Editing a nanobody against 6-carboxy-5,6,7,8-tetrahydropterin synthase

The starting design is a nanobody (VHH) that sits across helices and a neighbouring loop of its target, a bacterial 6-carboxy-5,6,7,8-tetrahydropterin synthase. All structures and outcomes here come from computation, not from experiment.

Target sequence: MYRLGMRRKFSARHHLIGGDWGDENVEHSHNYQLELILEKKELDQHGFLVDIVEVEHHLDEVTAVFQGQYLNTLAAFEGINPSIERLANVIHDIFTKRLESFQLEALTVTIWEDDIAWTSYRATL

Starting design: QVQLQESGGGLVQAGGSLRLSCAASGSNISDDLAGWYRQAPGKQREFVAISLKNILIYAGSVKGRFTISRDNAKNTVYLQMNSLEPEDTAVYYCNVDSRSGSYWGQGTQVTVSA

Here is the predicted structure of the unmutated complex.
């Protein structure tokens, strides 16, 4: 299985609910790193997995949707914490549709909220 | 093959309302990613709203004023625009991402006068 990975950064704000989280209970910002991994069994006639320029365009558009958002105000996060686990799943659903015509075998979204912590959501397509 | 037909644009005074429609033909779009984008003269195209299942995301500048919705029976996506401001003046484009590709409408002009 061939894999292609690409990364973009975006900033967004959130706060934690449903507990005493100290400073996390107050609106604060993260610089997220988004990594997208595309998997296919075969290459095209030119030896490429996909057209990287097309994938970069999709990455730029999706990060623009999230850039500067207050995540708690998004419908997908109404009444729940916008954890990086849930954010990765939401972003994965969006990319699944944006890249559906690429006929990928699998898609992985990985999100870092800092230099240490990350989560990853992978699904076969 | 999906074809998108936008309608509902026009000239409106500030504070007014318009409803944009994006009628799809060629295939059913009920499970597809649908969105509205806009481009003012001399500016880059910007995201306005997207809809995918229970995922609804709005640009900060339109949140609370605009609502994206669907009528799956009519294979149509809507943008209800309330409390319009002169800064909302732009060409509005419908976009659908489906299994067969990414499709765009022709655009509909919205002009908001002071």
């Amino acid at each position: 299985m061939y894999r292609l990975g690409m990364r973009r950064k975006f900033s967004a704000r959130h706060h934690l609910i449903g507990g005493d989280w100290g400073d996390e209970n107050v609106e604060h910002s993260h610089n997220y790193q988004l990594e997208l991994i595309l998997e296919k069994k075969e290459l095209d006639q030119h030896g490429f997995l996909v057209d990287i320029v097309e994938v970069e365009h999709h990455l730029d558009e999706v990060t623009a949707v999230f850039q500067g958002q207050y995540l708690n105000t998004l419908a997908a996060f109404e009444g729940i914490n916008p954890s990086i686990e849930r954010l990765a799943n939401v972003i994965h659903d969006i990319f699944t549709k944006r890249l559906e015509s690429f006929q990928l075998e699998a898609l992985t979204v990985t999100i870092w909220e800092d230099d240490i912590a990350w989560t990853s959501y992978r699904a076969t397509l | 093959q999906v074809q998108l037909q936008e309608s509902g644009g026009g000239l409106v005074q500030a504070g007014g309302s318009l409803r944009l429609s994006c009628a799809a033909s060629g295939s059913n779009i009920s499970d597809d990613l649908a969105g509205w984008y806009r481009q003012a003269p001399g500016k880059q195209r910007e995201f306005v709203a997207i809809s995918l299942k229970n995922i609804l995301i709005y640009a900060g500048s339109v949140k609370g004023r605009f609502t994206i919705s669907r009528d799956n029976a009519k294979n149509t996506v809507y943008l209800q625009m309330n409390s319009l401001e002169p800064e909302d003046t732009a060409v509005y484009y419908c976009n659908v991402d489906s299994r067969s590709g990414s499709y765009w409408g022709q655009g509909t002009q919205v002009t908001v006068s002071a």

Numbering is sequential along each chain, and residues are the binder's unless marked as the target's. In CDR1, D31 forms a backbone hydrogen bond with target K97, L33 lies against target K97 and R98, and D32 is near the like-charged target E100. In CDR2, I50, L52, I55 and I57 cover a surface that includes target V65, F66, V90, I94 and K97. In CDR3, D97 pairs with target R98 and R99 meets target E100. From the framework, Y37, R45, F47 and K63 reach target R98, E61, V65 and T73, respectively. Each mutant is made from and compared with the working design, the best so far.

Problem: Is the D97L, S100T mutant likely to gain or lose affinity?

Solution: It is predicted to lose a great deal. In CDR3, D97 forms a salt bridge with target R98, and S100 grazes target S101. Leucine cannot keep that bridge, which may matter in this background, but the mutant has no reliable pose to inspect.

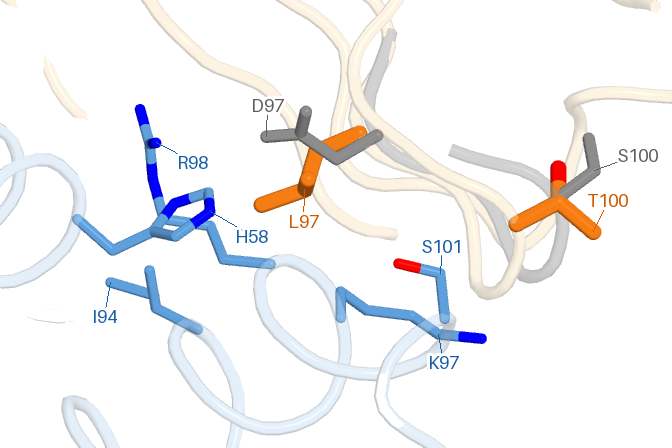
D97L and S100T laid onto the earlier pose, with old side chains gray, new ones orange, and target H58, I94, K97, R98 and S101 blue. These views use one predicted model apiece and draw its polar contacts as dashes; the text counts only contacts that most of the models share.

Problem: Would dropping N54H, R99L, S100A mean missing a better binder?

Solution: No, predicted binding declines. In CDR2, N54 skims target A75 and A76, while histidine rests against the latter. L99 keeps arginine's packing and backbone hydrogen bond with target E100, and A100 still grazes target S101. These contacts do not explain the decline.

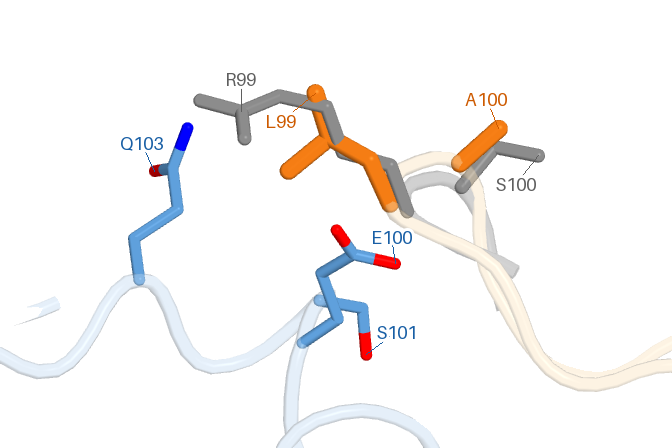
R99L and S100A beside target E100, S101 and Q103.

Problem: Is Y58S with G101H likely to harm binding?

Solution: Yes, the predicted harm is large. S58 in CDR2 keeps the backbone hydrogen bond to target Q69, while H101 in CDR3 loses glycine's faint touch on target S101. S100 settles against that serine and D32 leaves target E100, but D97 loses its packing and salt bridge with target R98. A rearranged CDR3 may be responsible.

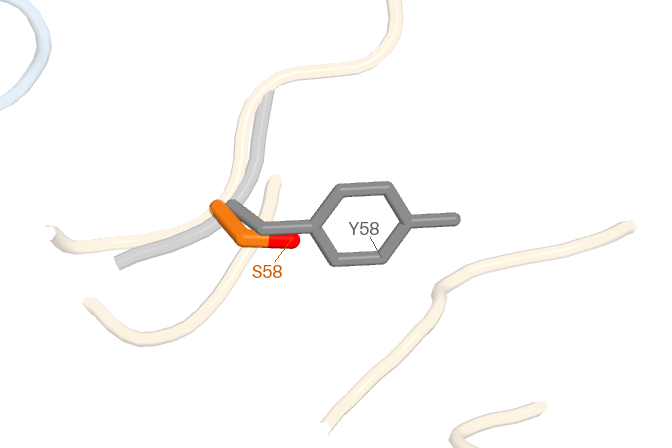
Y58S, with no target residue close enough to be drawn.

Problem: Do A34V, S98N and S102D together strengthen binding?

Solution: Yes, predicted binding strengthens, and this becomes the working design. Position 34 in CDR1 has no steady contact before or after. In CDR3, N98 adds target K97 to serine's light contacts with target E100 and S101, and D102 newly brushes target H58. D97 loses its salt bridge, but D32 is no longer near target E100. Reduced repulsion may help, though no single edit can be credited.

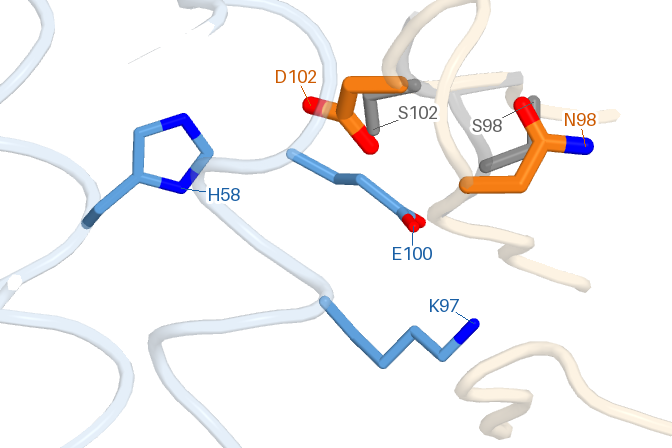
S98N and S102D near target H58, K97 and E100.

Problem: Does D31N with L52Y tend to improve or spoil binding?

Solution: It is predicted to spoil it. N31 retains the backbone hydrogen bond to target K97, and Y52, like leucine, lies against target D93 and K97. However, L33 comes away from target R98, which may account for the loss.

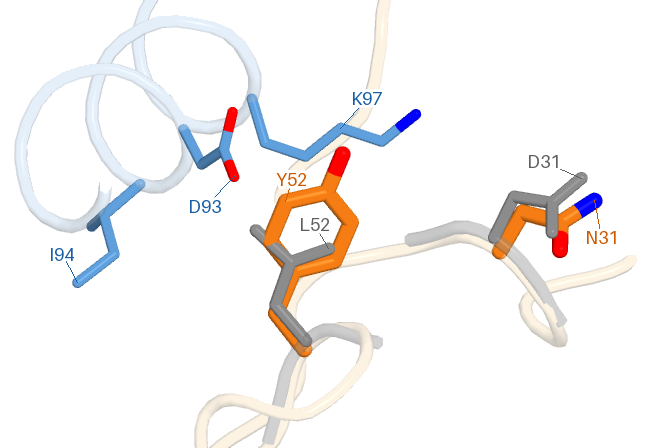
L52Y and D31N with target D93, I94 and K97.

Problem: Is I55L likely to gain or lose affinity?

Solution: A large loss is predicted. Both side chains press against target V90 and I94, so the contacts offer no explanation. Perhaps this hydrophobic patch better fits isoleucine, which branches nearer the backbone.

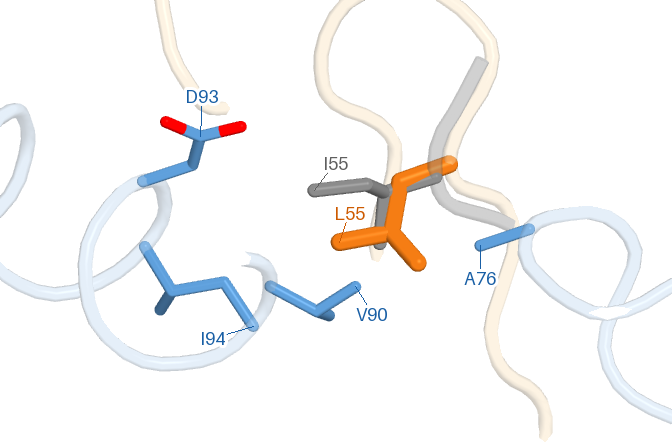
I55L among target A76, V90, D93 and I94.

Problem: Would leaving out L52S mean missing a better binder?

Solution: No, predicted binding falls sharply. Leucine leans on target D93 and K97, whereas serine makes no lasting contact, and I55 loses target V90. D97 regains its salt bridge and D102 settles on target H58, without making up the loss. Leucine's nonpolar bulk probably helps seat CDR2.

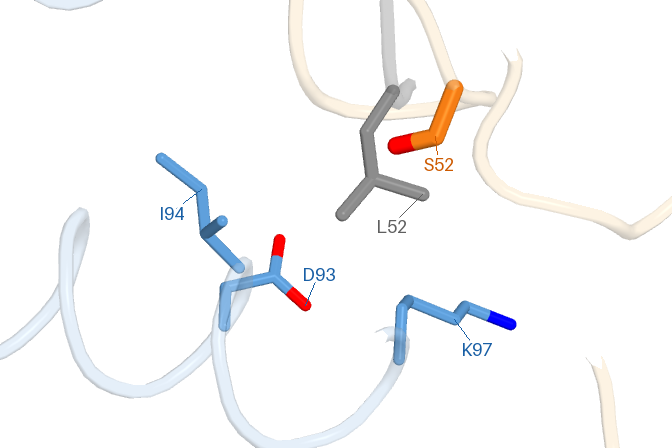
L52S opposite target D93, I94 and K97.

Problem: Is L52D with R99Y likely to be harmful?

Solution: Yes, it is expected to be very harmful. L52 lies on target D93 and K97 and R99 on target E100, but the mutant cannot be placed with confidence. Aspartate would bring a negative charge near target D93, a plausible cost, though R99Y may also contribute.

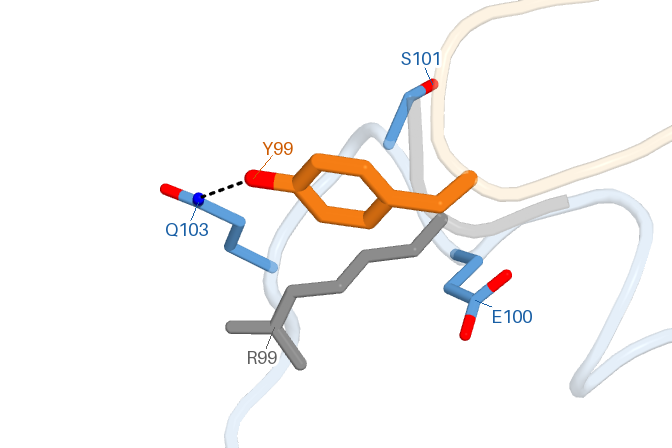
R99Y beside target E100, S101 and Q103.

Problem: Does K53H strengthen binding?

Solution: No, predicted binding stays about the same, and the edit is not kept. K53 in CDR2 only grazes target D93, and histidine has no steady partner, suggesting that this contact contributes little.

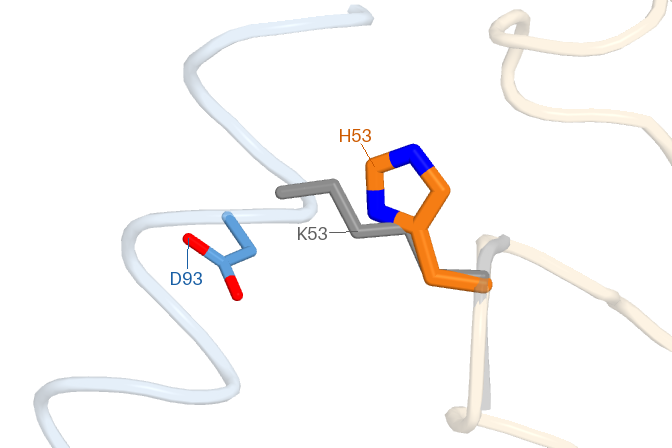
K53H near target D93.

Problem: Does A59G tend to improve or spoil binding?

Solution: It is predicted to do neither, so A59 stays. Removing this CDR2 methyl group ends a faint contact with target Q69 that appears dispensable.

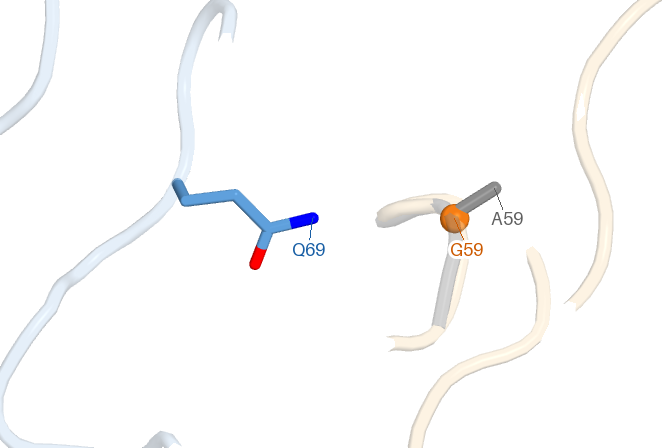
A59G near target Q69.

Problem: Is the I55D, Y58F, N98T mutant likely to gain or lose affinity?

Solution: It is predicted to lose heavily. Beforehand, I55 covers target V90 and I94, Y58 has its backbone bond to target Q69, and N98 makes only light contacts. No dependable pose emerges afterward. A charge against the hydrophobic patch is a likely cause, but the edits are not separated.

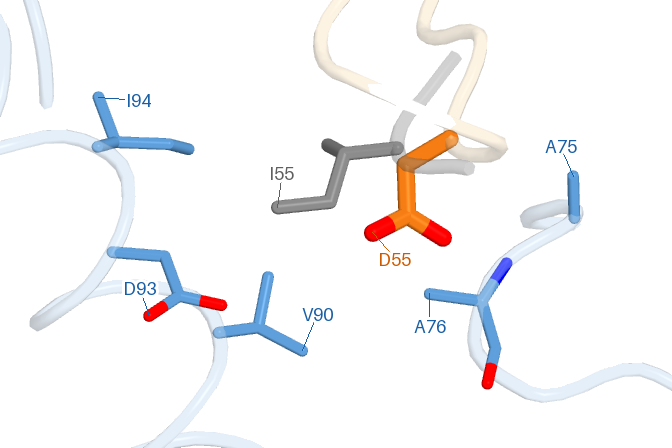
I55D laid onto the earlier pose, with target A75, A76, V90, D93 and I94.

Problem: Would dropping D31Y, D97E, R99Q mean missing a better binder?

Solution: No, computed binding is far weaker. D31, D97 and R99 engage target K97, R98 and E100, respectively, along one helix. Changing them all may unsettle that grip, but the mutant's pose is too uncertain to tell.

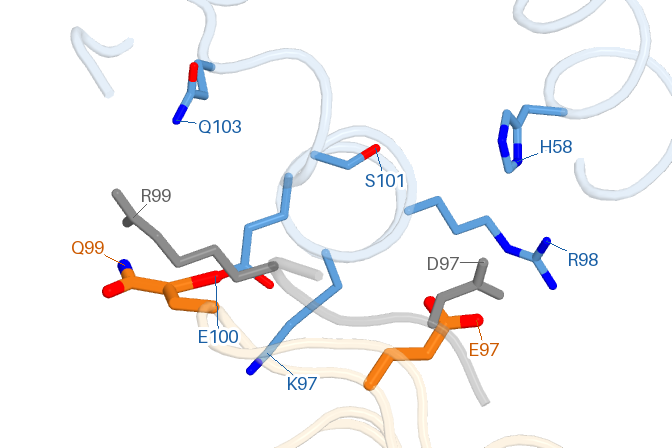
D97E and R99Q with target H58, K97, R98, E100, S101 and Q103.

Problem: Is D97L with S100T likely to harm binding in the present working design?

Solution: No, it is predicted to help, and both edits are carried forward. L97 lies against target R98 as aspartate does, T100 gives up a light touch on target S101, and L52 gains contact with target I94. The same pair fares badly in the starting design, where D97 has a salt bridge to lose. Here that bridge is already absent, so leucine may suit the arginine's nonpolar stem at little cost.

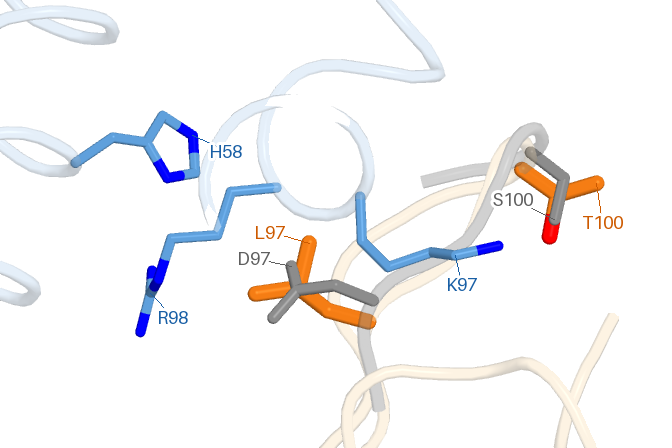
D97L and S100T with target H58, K97 and R98.

Problem: Does D102E strengthen binding?

Solution: Yes, predicted binding strengthens, and E102 joins the working design. D102 by now has no steady contact, while glutamate forms a hydrogen bond with target H57. The charge is unchanged, so the extra methylene probably supplies the needed reach.

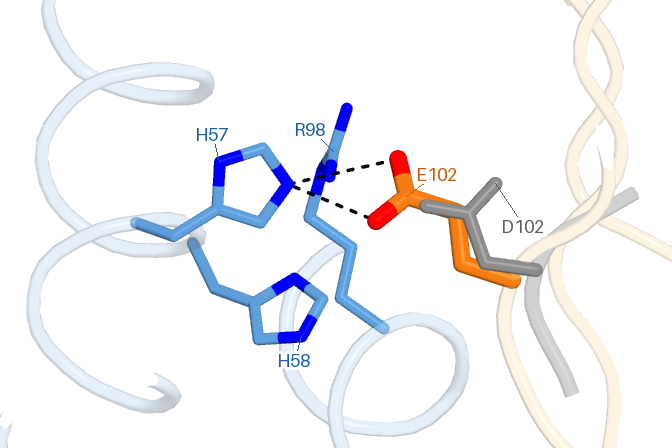
D102E with target H57, H58 and R98.

Problem: Does Y58R tend to improve or spoil binding?

Solution: It is predicted to spoil it. The backbone hydrogen bond to target Q69 survives and L52 gains contact with target D93, but E102 loses its bond to target H57. The cost may therefore be indirect.

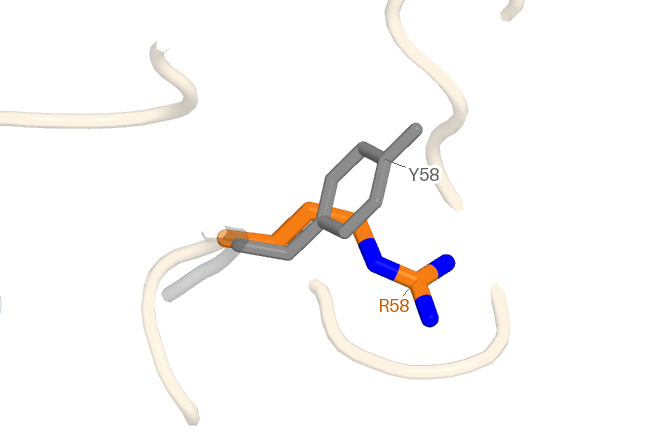
Y58R, with no target residue near enough to be drawn.

Problem: Is the L97F, E102S mutant likely to gain or lose affinity?

Solution: Likely neither; predicted affinity holds, and the working design stays. F97 keeps target R98 and adds target H58, while L33 and L52 pick up target K97 and D93, respectively. S102 loses the hydrogen bond to target H57. The added packing may offset that loss.

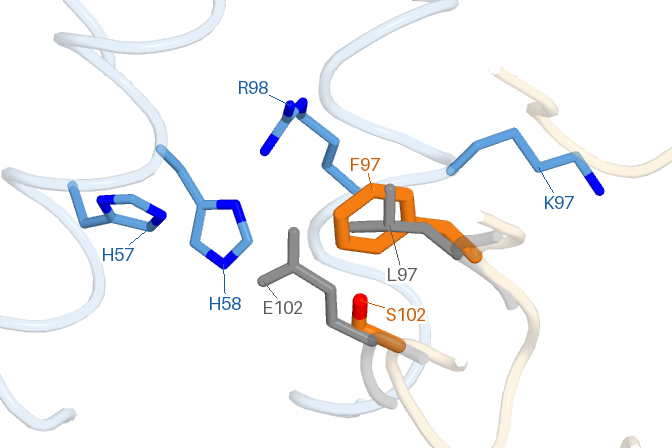
L97F and E102S with target H57, H58, K97 and R98.

Problem: Would leaving out E102F mean missing a better binder?

Solution: No, predicted binding drops steeply. Phenylalanine cannot make glutamate's hydrogen bond to target H57, and no trustworthy pose is found. Since serine is tolerated here alongside L97F, the ring's bulk may be an additional problem.

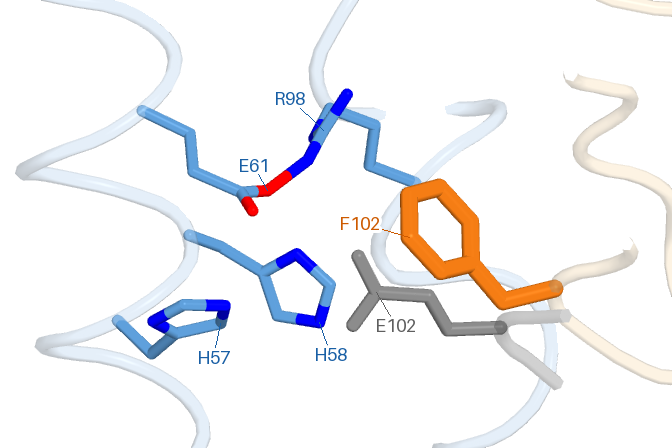
E102F with target H57, H58, E61 and R98.

The best design overall carries A34V, D97L, S98N, S100T and S102E, the last reached by way of aspartate. It is predicted to bind far better than the start, with a confidently modelled interface.

Final design: QVQLQESGGGLVQAGGSLRLSCAASGSNISDDLVGWYRQAPGKQREFVAISLKNILIYAGSVKGRFTISRDNAKNTVYLQMNSLEPEDTAVYYCNVLNRTGEYWGQGTQVTVSA

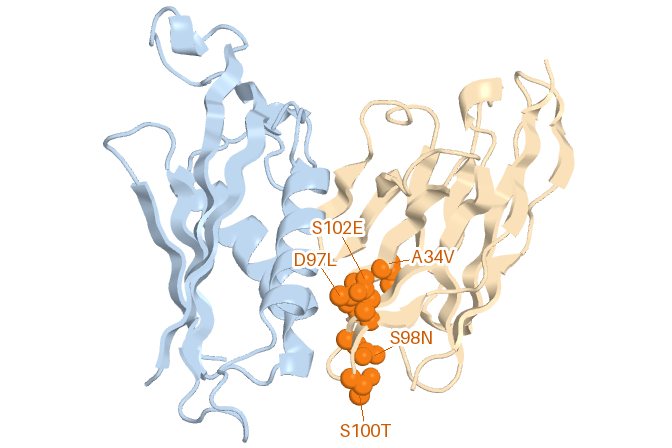
The final complex, with the target pale blue, the binder pale orange, and side chains that differ from the start as orange spheres.

Against this target, the predictions favor a nonpolar binding face: isoleucine at 55 on target V90 and I94, and leucine at 52 along target K97. The unedited F47, I50 and I57 gather around target V65. Polar contacts complete the interface, with Y37, R45 and K63 meeting target R98, E61 and T73, and backbone hydrogen bonds at 31, 58 and 99. In CDR3, the predictions favor glutamate at 102 to reach target H57, and a nonpolar residue at 97 against target R98, though D97L helps only as tested with S100T and after A34V, S98N and S102D. Positions 53 and 59 tolerate the edits tried. The predictions argue against serine at 52, even so close a substitute as leucine at 55, and phenylalanine at 102, and less certainly against aspartate at 52 or 55.